The target was a bacterial DNA alkylation repair protein.

Target sequence: MTAKEFIERLSSFKDEKEIDKVKKFFKGNDGVTRHFGVRFGNVFNTAKEFSTMPLEEINKLLDSEFYEVRMGAVSIMDFQAANKKISGEMKKELFDLYLKRHDRLNNWDFVDRGARNIIGEYLIDKPRAILYTLAESADPWERRTAIVSTHAFIRRNDVEDTFAIAEILVHDPDELVNKAVGSWIREAGKKAPERHHSFLDRYVKTMPATTFSYAIEKLDPEIKKQYKALRKG

Starting minibinder sequence: MTKREILESLLTEEQIEFLEDLVDEHFVSMDEFFDIADDALREARELRRSSGSRSARRRARELEQDARDTLEDMFQFIVAQFPEDFE

Structure prediction before any mutation:
Amino acid sequence: MTAKEFIERLSSFKDEKEIDKVKKFFKGNDGVTRHFGVRFGNVFNTAKEFSTMPLEEINKLLDSEFYEVRMGAVSIMDFQAANKKISGEMKKELFDLYLKRHDRLNNWDFVDRGARNIIGEYLIDKPRAILYTLAESADPWERRTAIVSTHAFIRRNDVEDTFAIAEILVHDPDELVNKAVGSWIREAGKKAPERHHSFLDRYVKTMPATTFSYAIEKLDPEIKKQYKALRKG
Amino acid sequence: MTKREILESLLTEEQIEFLEDLVDEHFVSMDEFFDIADDALREARELRRSSGSRSARRRARELEQDARDTLEDMFQFIVAQFPEDFE
Repeated sequence: MTAKEFIERLSSFKDEKEIDKVKKFFKGNDGVTRHFGVRFGNVFNTAKEFSTMPLEEINKLLDSEFYEVRMGAVSIMDFQAANKKISGEMKKELFDLYLKRHDRLNNWDFVDRGARNIIGEYLIDKPRAILYTLAESADPWERRTAIVSTHAFIRRNDVEDTFAIAEILVHDPDELVNKAVGSWIREAGKKAPERHHSFLDRYVKTMPATTFSYAIEKLDPEIKKQYKALRKG
Repeated sequence: MTKREILESLLTEEQIEFLEDLVDEHFVSMDEFFDIADDALREARELRRSSGSRSARRRARELEQDARDTLEDMFQFIVAQFPEDFE
């Protein structure tokens, strides 16, 4: 399974009429990313077909200027990372590749597609200092990886890094980092209501509107009303 | 068109139940699901409210169809992240 075979298979689904629809997902604004017009269903099905691709070939996919090819690459990496029979060595190789090529994972959906399994699951039983390095990165997509990776910990009722990283990022200038912070505070808050309310109490007046809206979304309606009133007052 | 009506026009009942279960049990939000399409849907509603012209209705239908296609892609993105939960 080669990168060339994957690109050929993927390009067989291209449709110029679909380009504008697919472009709605890309917020990277890098001046070089191109689009085939391949809808996600075909991207992910093709990535699943190629899920045994060697890392060397996956790395070649990450060089592509095509959005759908890079999404395919991270999807293949995610399928491999999620495989229950994956070796510890392969987990580390996927982790290292994701971080090494983060310059090619320059969109919210690349991050959201891969971070939980490739980064978060790898760090379950390891030092997590790298997430705090990512949270301070100049690259907003790396900052997004920091918070999205904590999903793996929340699934195990471990919310500490979610709230700690959210505090670093709560006033982030990037809108898509703001959305991620709100989402993951919301989800960690389901596991730890007191920590959730403590975070909201501290930042209710200063957090970005998008972060606030997402962070309170699943709260009881009366509690949402109270936080909206506190924010105004 | 309500968000529920959009879901019914796009997804099978089984797919809607999957999405709703993820909202209730997992790390998905209905507001996040619709976020990618909000601008197009808002524009379509404004066109239908502010103009009765044939061209405005045609443009509104185009925006609504584009929104549905985008939401279908968003659904596939969610399915890819939770494959064991969709079966």

All structures were predicted and all binding changes were computed from those modelled interfaces, not measured.

The first design combined Phe27Arg, Glu32Tyr, Phe77Lys and Ala80Gly and was expected to be a far weaker binder than the starting sequence, which remained the parent (the best design so far). Binder Phe27 had rested against target His151 and Trp184, and Phe77, in helix 4, against target Phe40, Phe44 and Trp108. Charged replacements may have suited these aromatic surfaces poorly, but the variant could not be placed reliably.

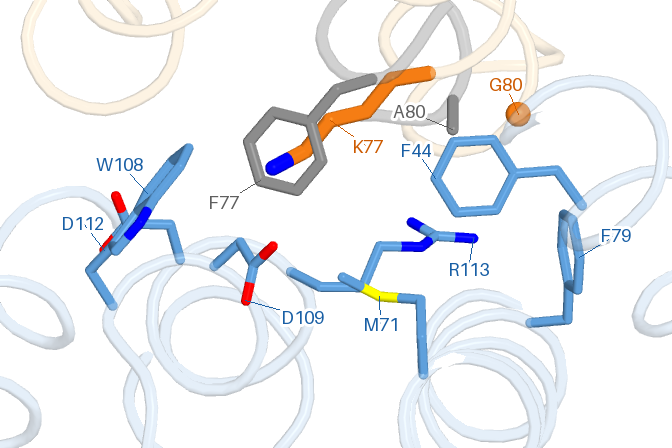
Phe77Lys and Ala80Gly, with old side chains in gray, new ones in orange, and target residues including Phe44 and Trp108 in blue. In every panel, a dashed line is a polar contact in that particular model; the text counts only contacts that most of the models share.

Asp69Glu with Glu84Ala left predicted binding about the same. The longer acid at binder position 69 kept the salt bridge to target Lys21 and the backbone hydrogen bond to target Arg39. Binder Glu84 had only grazed target Arg155, so it had little to lose. The parent was kept.

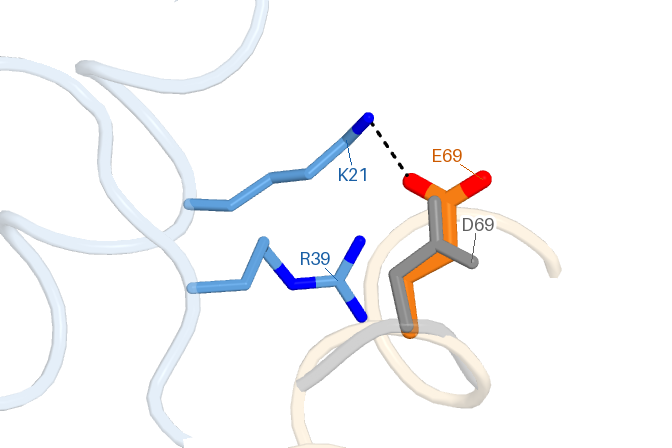
Asp69Glu beside target Lys21 and Arg39.

Ser29Tyr and Glu32Trp together were expected neither to help nor to hurt, and were not retained. In a shifted pose, binder Tyr29 gave up a hydrogen bond to target Glu217 for one to His151. Binder position 32, in helix 3, exchanged polar bonds to target Ser183 and Arg186 for packing against Trp108 and Leu176. The gains may have offset the losses.

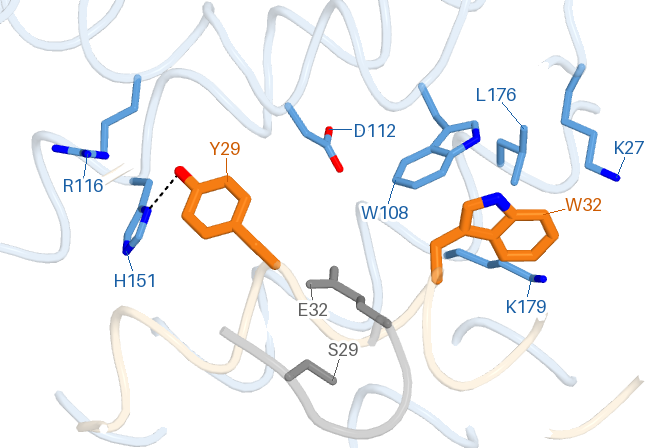
Glu32Trp and Ser29Tyr near target Trp108, His151 and Leu176, with the old binder superposed on the new pose.

With His26Gly, Phe27Ile, Glu32Gln and Asp73Trp, predicted binding was greatly reduced. Binder Trp73 spread across target Val22, Phe25 and Phe40 but could not form the aspartate's salt bridge to target Arg39. Binder Gln32 likewise lost the bridge to target Arg186, and binder Ile27 kept little of the former ring's packing. Added bulk apparently did not repay these losses.

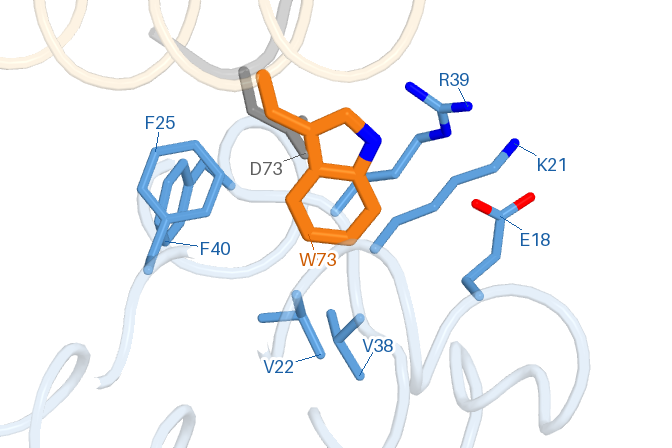
Asp73Trp among target Lys21, Phe25, Arg39 and Phe40.

The design carrying Glu25Leu, Phe27Leu, Phe77Gln and Glu84Leu was expected to be a much weaker binder. Neither binder acid had made substantial contact, whereas both phenylalanines had lain against target aromatic residues. Removal of the rings was therefore the likelier cause, although no dependable pose was available to support this.

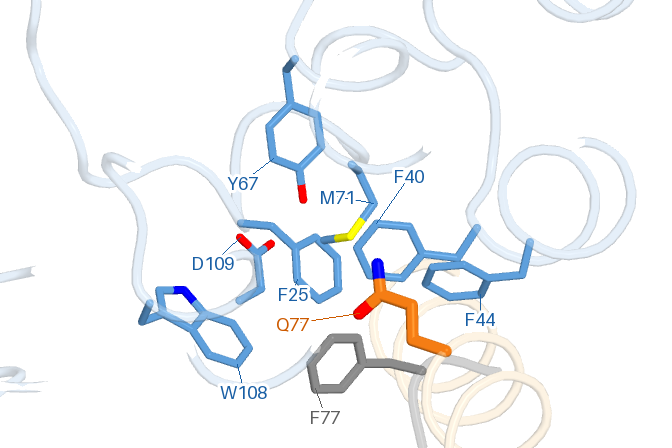
Phe77Gln, overlaid on the parent's pose, near target Phe40, Phe44 and Trp108.

Phe27Met plus Phe77Leu was expected to hurt. Binder Met27 no longer reached target Ile154 or Arg155, and binder Leu77 kept its aromatic neighbours but lost target Asp109 and Asp112. Binder Glu32 also lost its bonds to target Ser183 and Arg186. Both replacements were hydrophobic, suggesting that size or shape mattered at one or both sites.

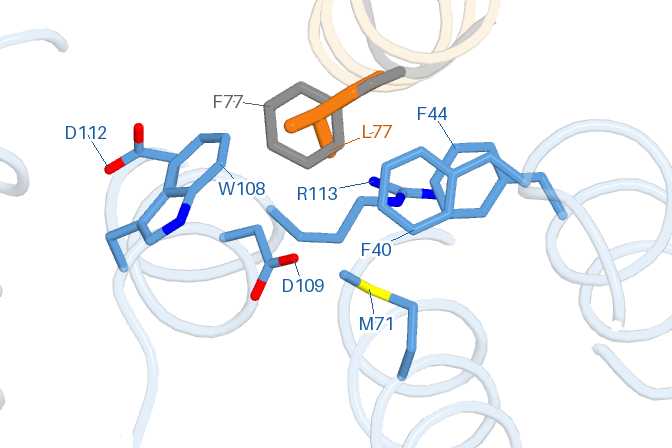
Phe77Leu with target Phe40, Phe44, Trp108 and Arg113.

After Glu25Trp and Val28Trp, predicted binding was essentially unchanged, and the parent stood. Binder position 25 stayed off the target. In the adjoining loop, Trp28 settled against target His151 and Trp184, but the backbone hydrogen bonds from binder positions 23 and 28 to target Lys218 disappeared, perhaps cancelling the gain.

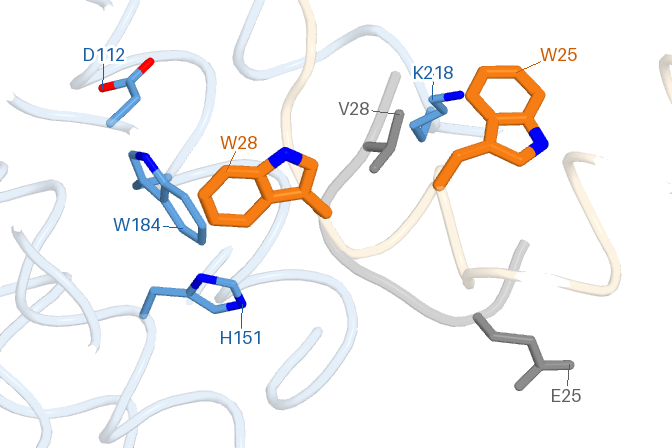
Val28Trp and Glu25Trp with target His151, Trp184 and Lys218.

Ile36Asp and Phe82Leu made no appreciable difference to predicted binding and were set aside. As the pose shifted, binder position 36 traded hydrophobic contact with target Phe25 for a salt bridge to the neighbouring Lys24, while binder Leu82 lost touch with target His151. The adjacent aromatic and basic residues seemed to accommodate either chemistry at position 36.

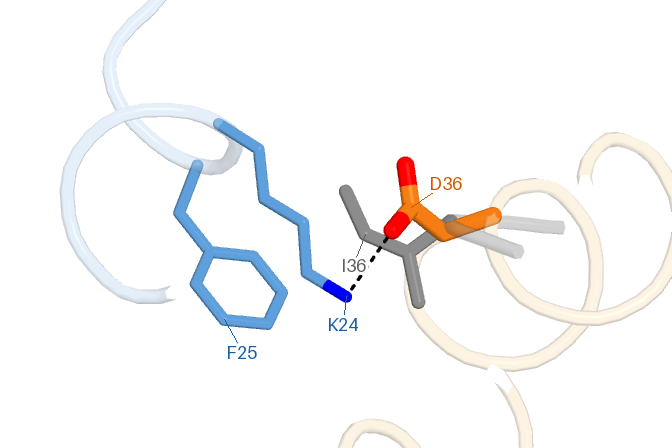
Ile36Asp beside target Lys24 and Phe25.

His26Leu with Gln81Ser improved predicted binding, and this design became the parent. Binder His26 had only skirted target Glu187, Lys190 and Lys218, and Leu26 made no lasting contact. Binder Ser81 preserved the backbone hydrogen bond to target Arg116. Elsewhere, binder Lys3 paired with target Glu217 and binder Asp31 bonded to target Ser183, while binder Phe27 left target His151 and Arg155. Similar rearrangements had accompanied neutral designs, so the contacts did not explain the gain.

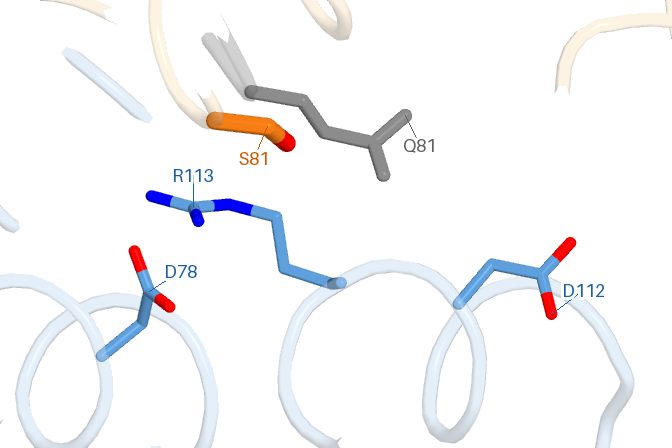
Gln81Ser near target Asp78, Asp112 and Arg113.

Lys3Arg, Leu63Ile, Asp69Asn and Phe82Trp gave a design expected to be a weaker binder than the new parent. The uncharged binder Asn69 kept its backbone bond to target Arg39 but lost the salt bridge to Lys21. Binder Trp82 abandoned target Arg116, His151 and Arg155, and binder Arg3 approached the like-charged target Lys218. Any of these changes could have contributed.

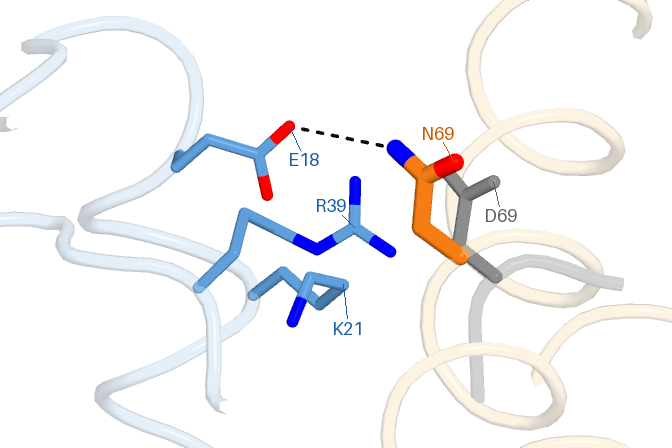
Asp69Asn with target Glu18, Lys21 and Arg39.

The combination of Ser29Met, Glu32Trp, Asp66Glu and Asp73Val was expected to hurt considerably. Binder positions 32 and 73 lost their salt bridges to target Lys179 and Arg39, respectively. A new bridge from binder Glu66 to target Lys24, and contact between binder Met29 and target Trp184, evidently did not compensate. Glu32Trp had been tolerated earlier, which cast suspicion on Asp73Val, although the parent and accompanying mutations differed.

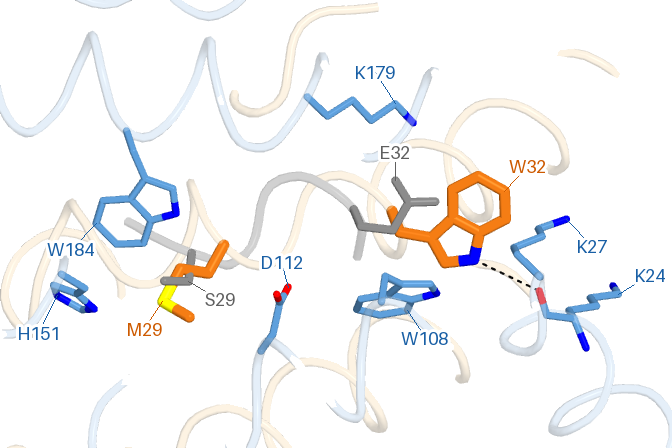
Glu32Trp and Ser29Met near target Trp108, Asp112, Lys179 and Trp184.

Ile6Arg, Phe27Asp, Ala40Leu and Gln76Asn yielded a design expected to be a stronger binder, and all were carried forward. Binder Phe27 had no persistent contact in this parent, whereas Asp27 formed salt bridges to target Lys190 and Lys191 and a backbone hydrogen bond to His151, despite lying near target Glu187. Binder Leu40 gained contact with target Lys24, binder Asn76 kept target Gly41 but lost Phe40, and binder Arg6 stayed clear of the interface. Giving the lysines an acidic partner was a plausible source of the gain, but was not tested alone.

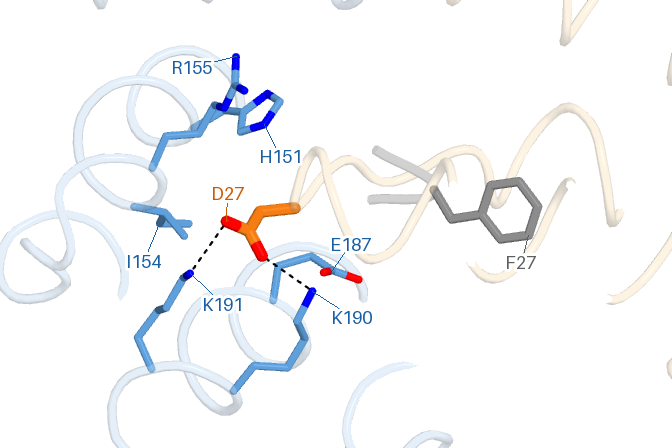
Phe27Asp near target His151, Glu187, Lys190 and Lys191, with the old binder superposed on the new pose.

With Leu11Asn and Val28Thr, predicted binding was reduced. Binder position 11 touched the target in neither form. Binder Val28 had lain against target His151, whereas Thr28 hydrogen-bonded to target Ser183 and met Trp184. Salt bridges from binder Asp27 to target Lys190 and from binder Asp66 to target Lys24 were lost, possibly outweighing the new bond.

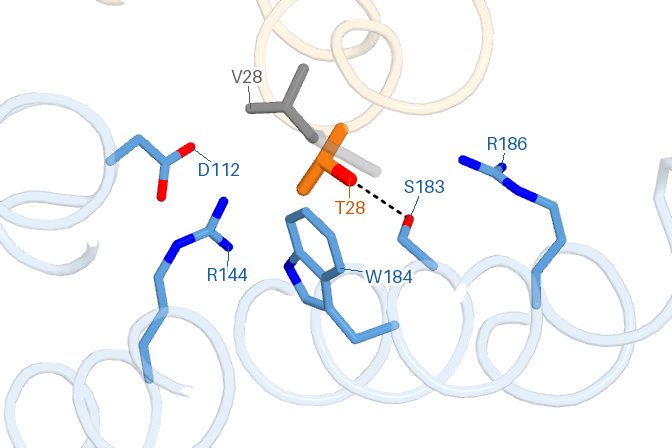
Val28Thr near target Ser183 and Trp184, with the old binder superposed on the new pose.

Leu11Asn paired with Phe34Leu was expected to help, and this design became the parent. Neither binder position contacted the target consistently before or after, but binder Ile36 and Thr70 newly engaged target Lys24. An indirect adjustment of helix packing was possible. Because the preceding design shared Leu11Asn, the opposite outcomes pointed to binder positions 28 and 34, without showing whether Asn11 contributed.

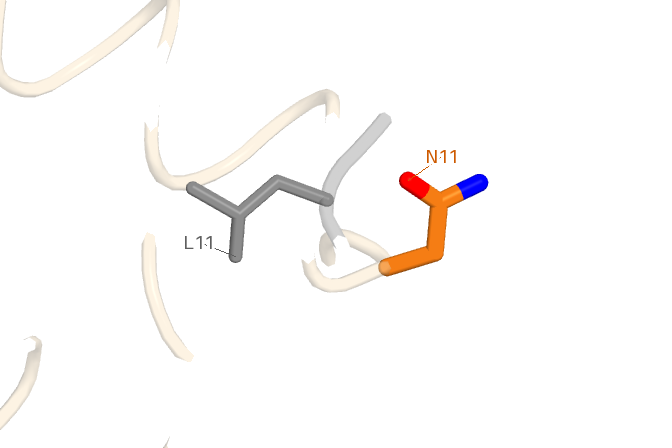
Leu11Asn, with no target residue near enough to be drawn.

Asn76Tyr and Ser81Gln left predicted binding much as it was and were not adopted. Binder Tyr76 added contact with target Phe40, and binder Gln81 hydrogen-bonded to the backbone of target Asp112 and Arg113. Meanwhile, binder Glu32 lost a salt bridge to target Arg144 and binder Phe82 left target His151, so the exchanges may have balanced.

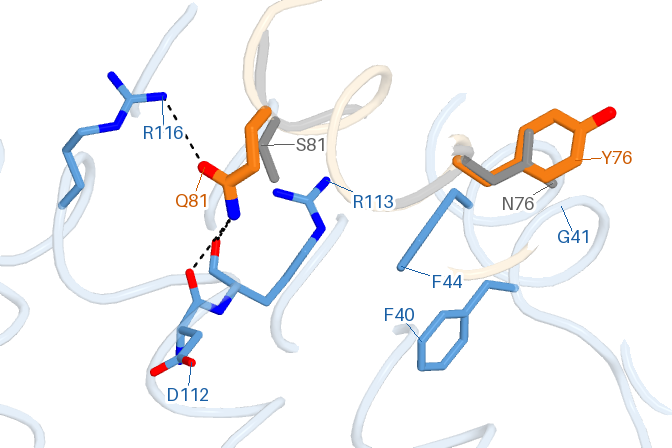
Ser81Gln and Asn76Tyr with target Phe40, Gly41, Asp112, Arg113 and Arg116.

The best design overall carried Ile6Arg, Leu11Asn, His26Leu, Phe27Asp, Phe34Leu, Ala40Leu, Gln76Asn and Gln81Ser. Its interface was modelled with confidence, and it was expected to be a far stronger binder than the starting design.

Final sequence: MTKRERLESLNTEEQIEFLEDLVDELDVSMDEFLDIADDLLREARELRRSSGSRSARRRARELEQDARDTLEDMFNFIVASFPEDFE

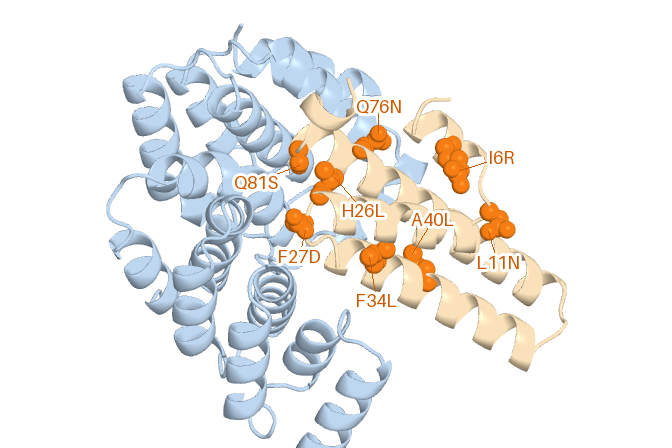
The final complex, with the target in pale blue, the binder in pale orange, and side chains that differ from the start as orange spheres.

Overall, the predictions favored a binder that offered acids to the target's lysines and arginines, and rings to its aromatic patch. In binder helix 4, Asp66 paired with target Lys24, Asp69 with target Lys21, and Glu72 and Asp73 with target Arg39. In helix 3, Asp31, Glu32 and Asp35 faced the target's Arg144, Lys179 and Arg186 cluster, while binder Asp24 and Asp27 together reached target Lys190, Lys191 and Lys218. Binder Phe33, Ile36 and Phe77 covered target Phe25, Phe40, Phe44 and Trp108, and binder Phe82 lay against target Arg116, His151 and Arg155.

The predictions disfavored designs that replaced binder Asp73 with a hydrophobic residue, removed the charge at position 69, or exchanged Phe77 for a charged, polar or aliphatic side chain. These preferences were inferred from combined mutations, and Phe77 was never changed without Phe27. Extra tryptophans or tyrosines brought no net predicted gain. The favored pattern kept the aromatic anchor and the existing acids, and placed a further acid where a disengaged loop residue could reach target lysines.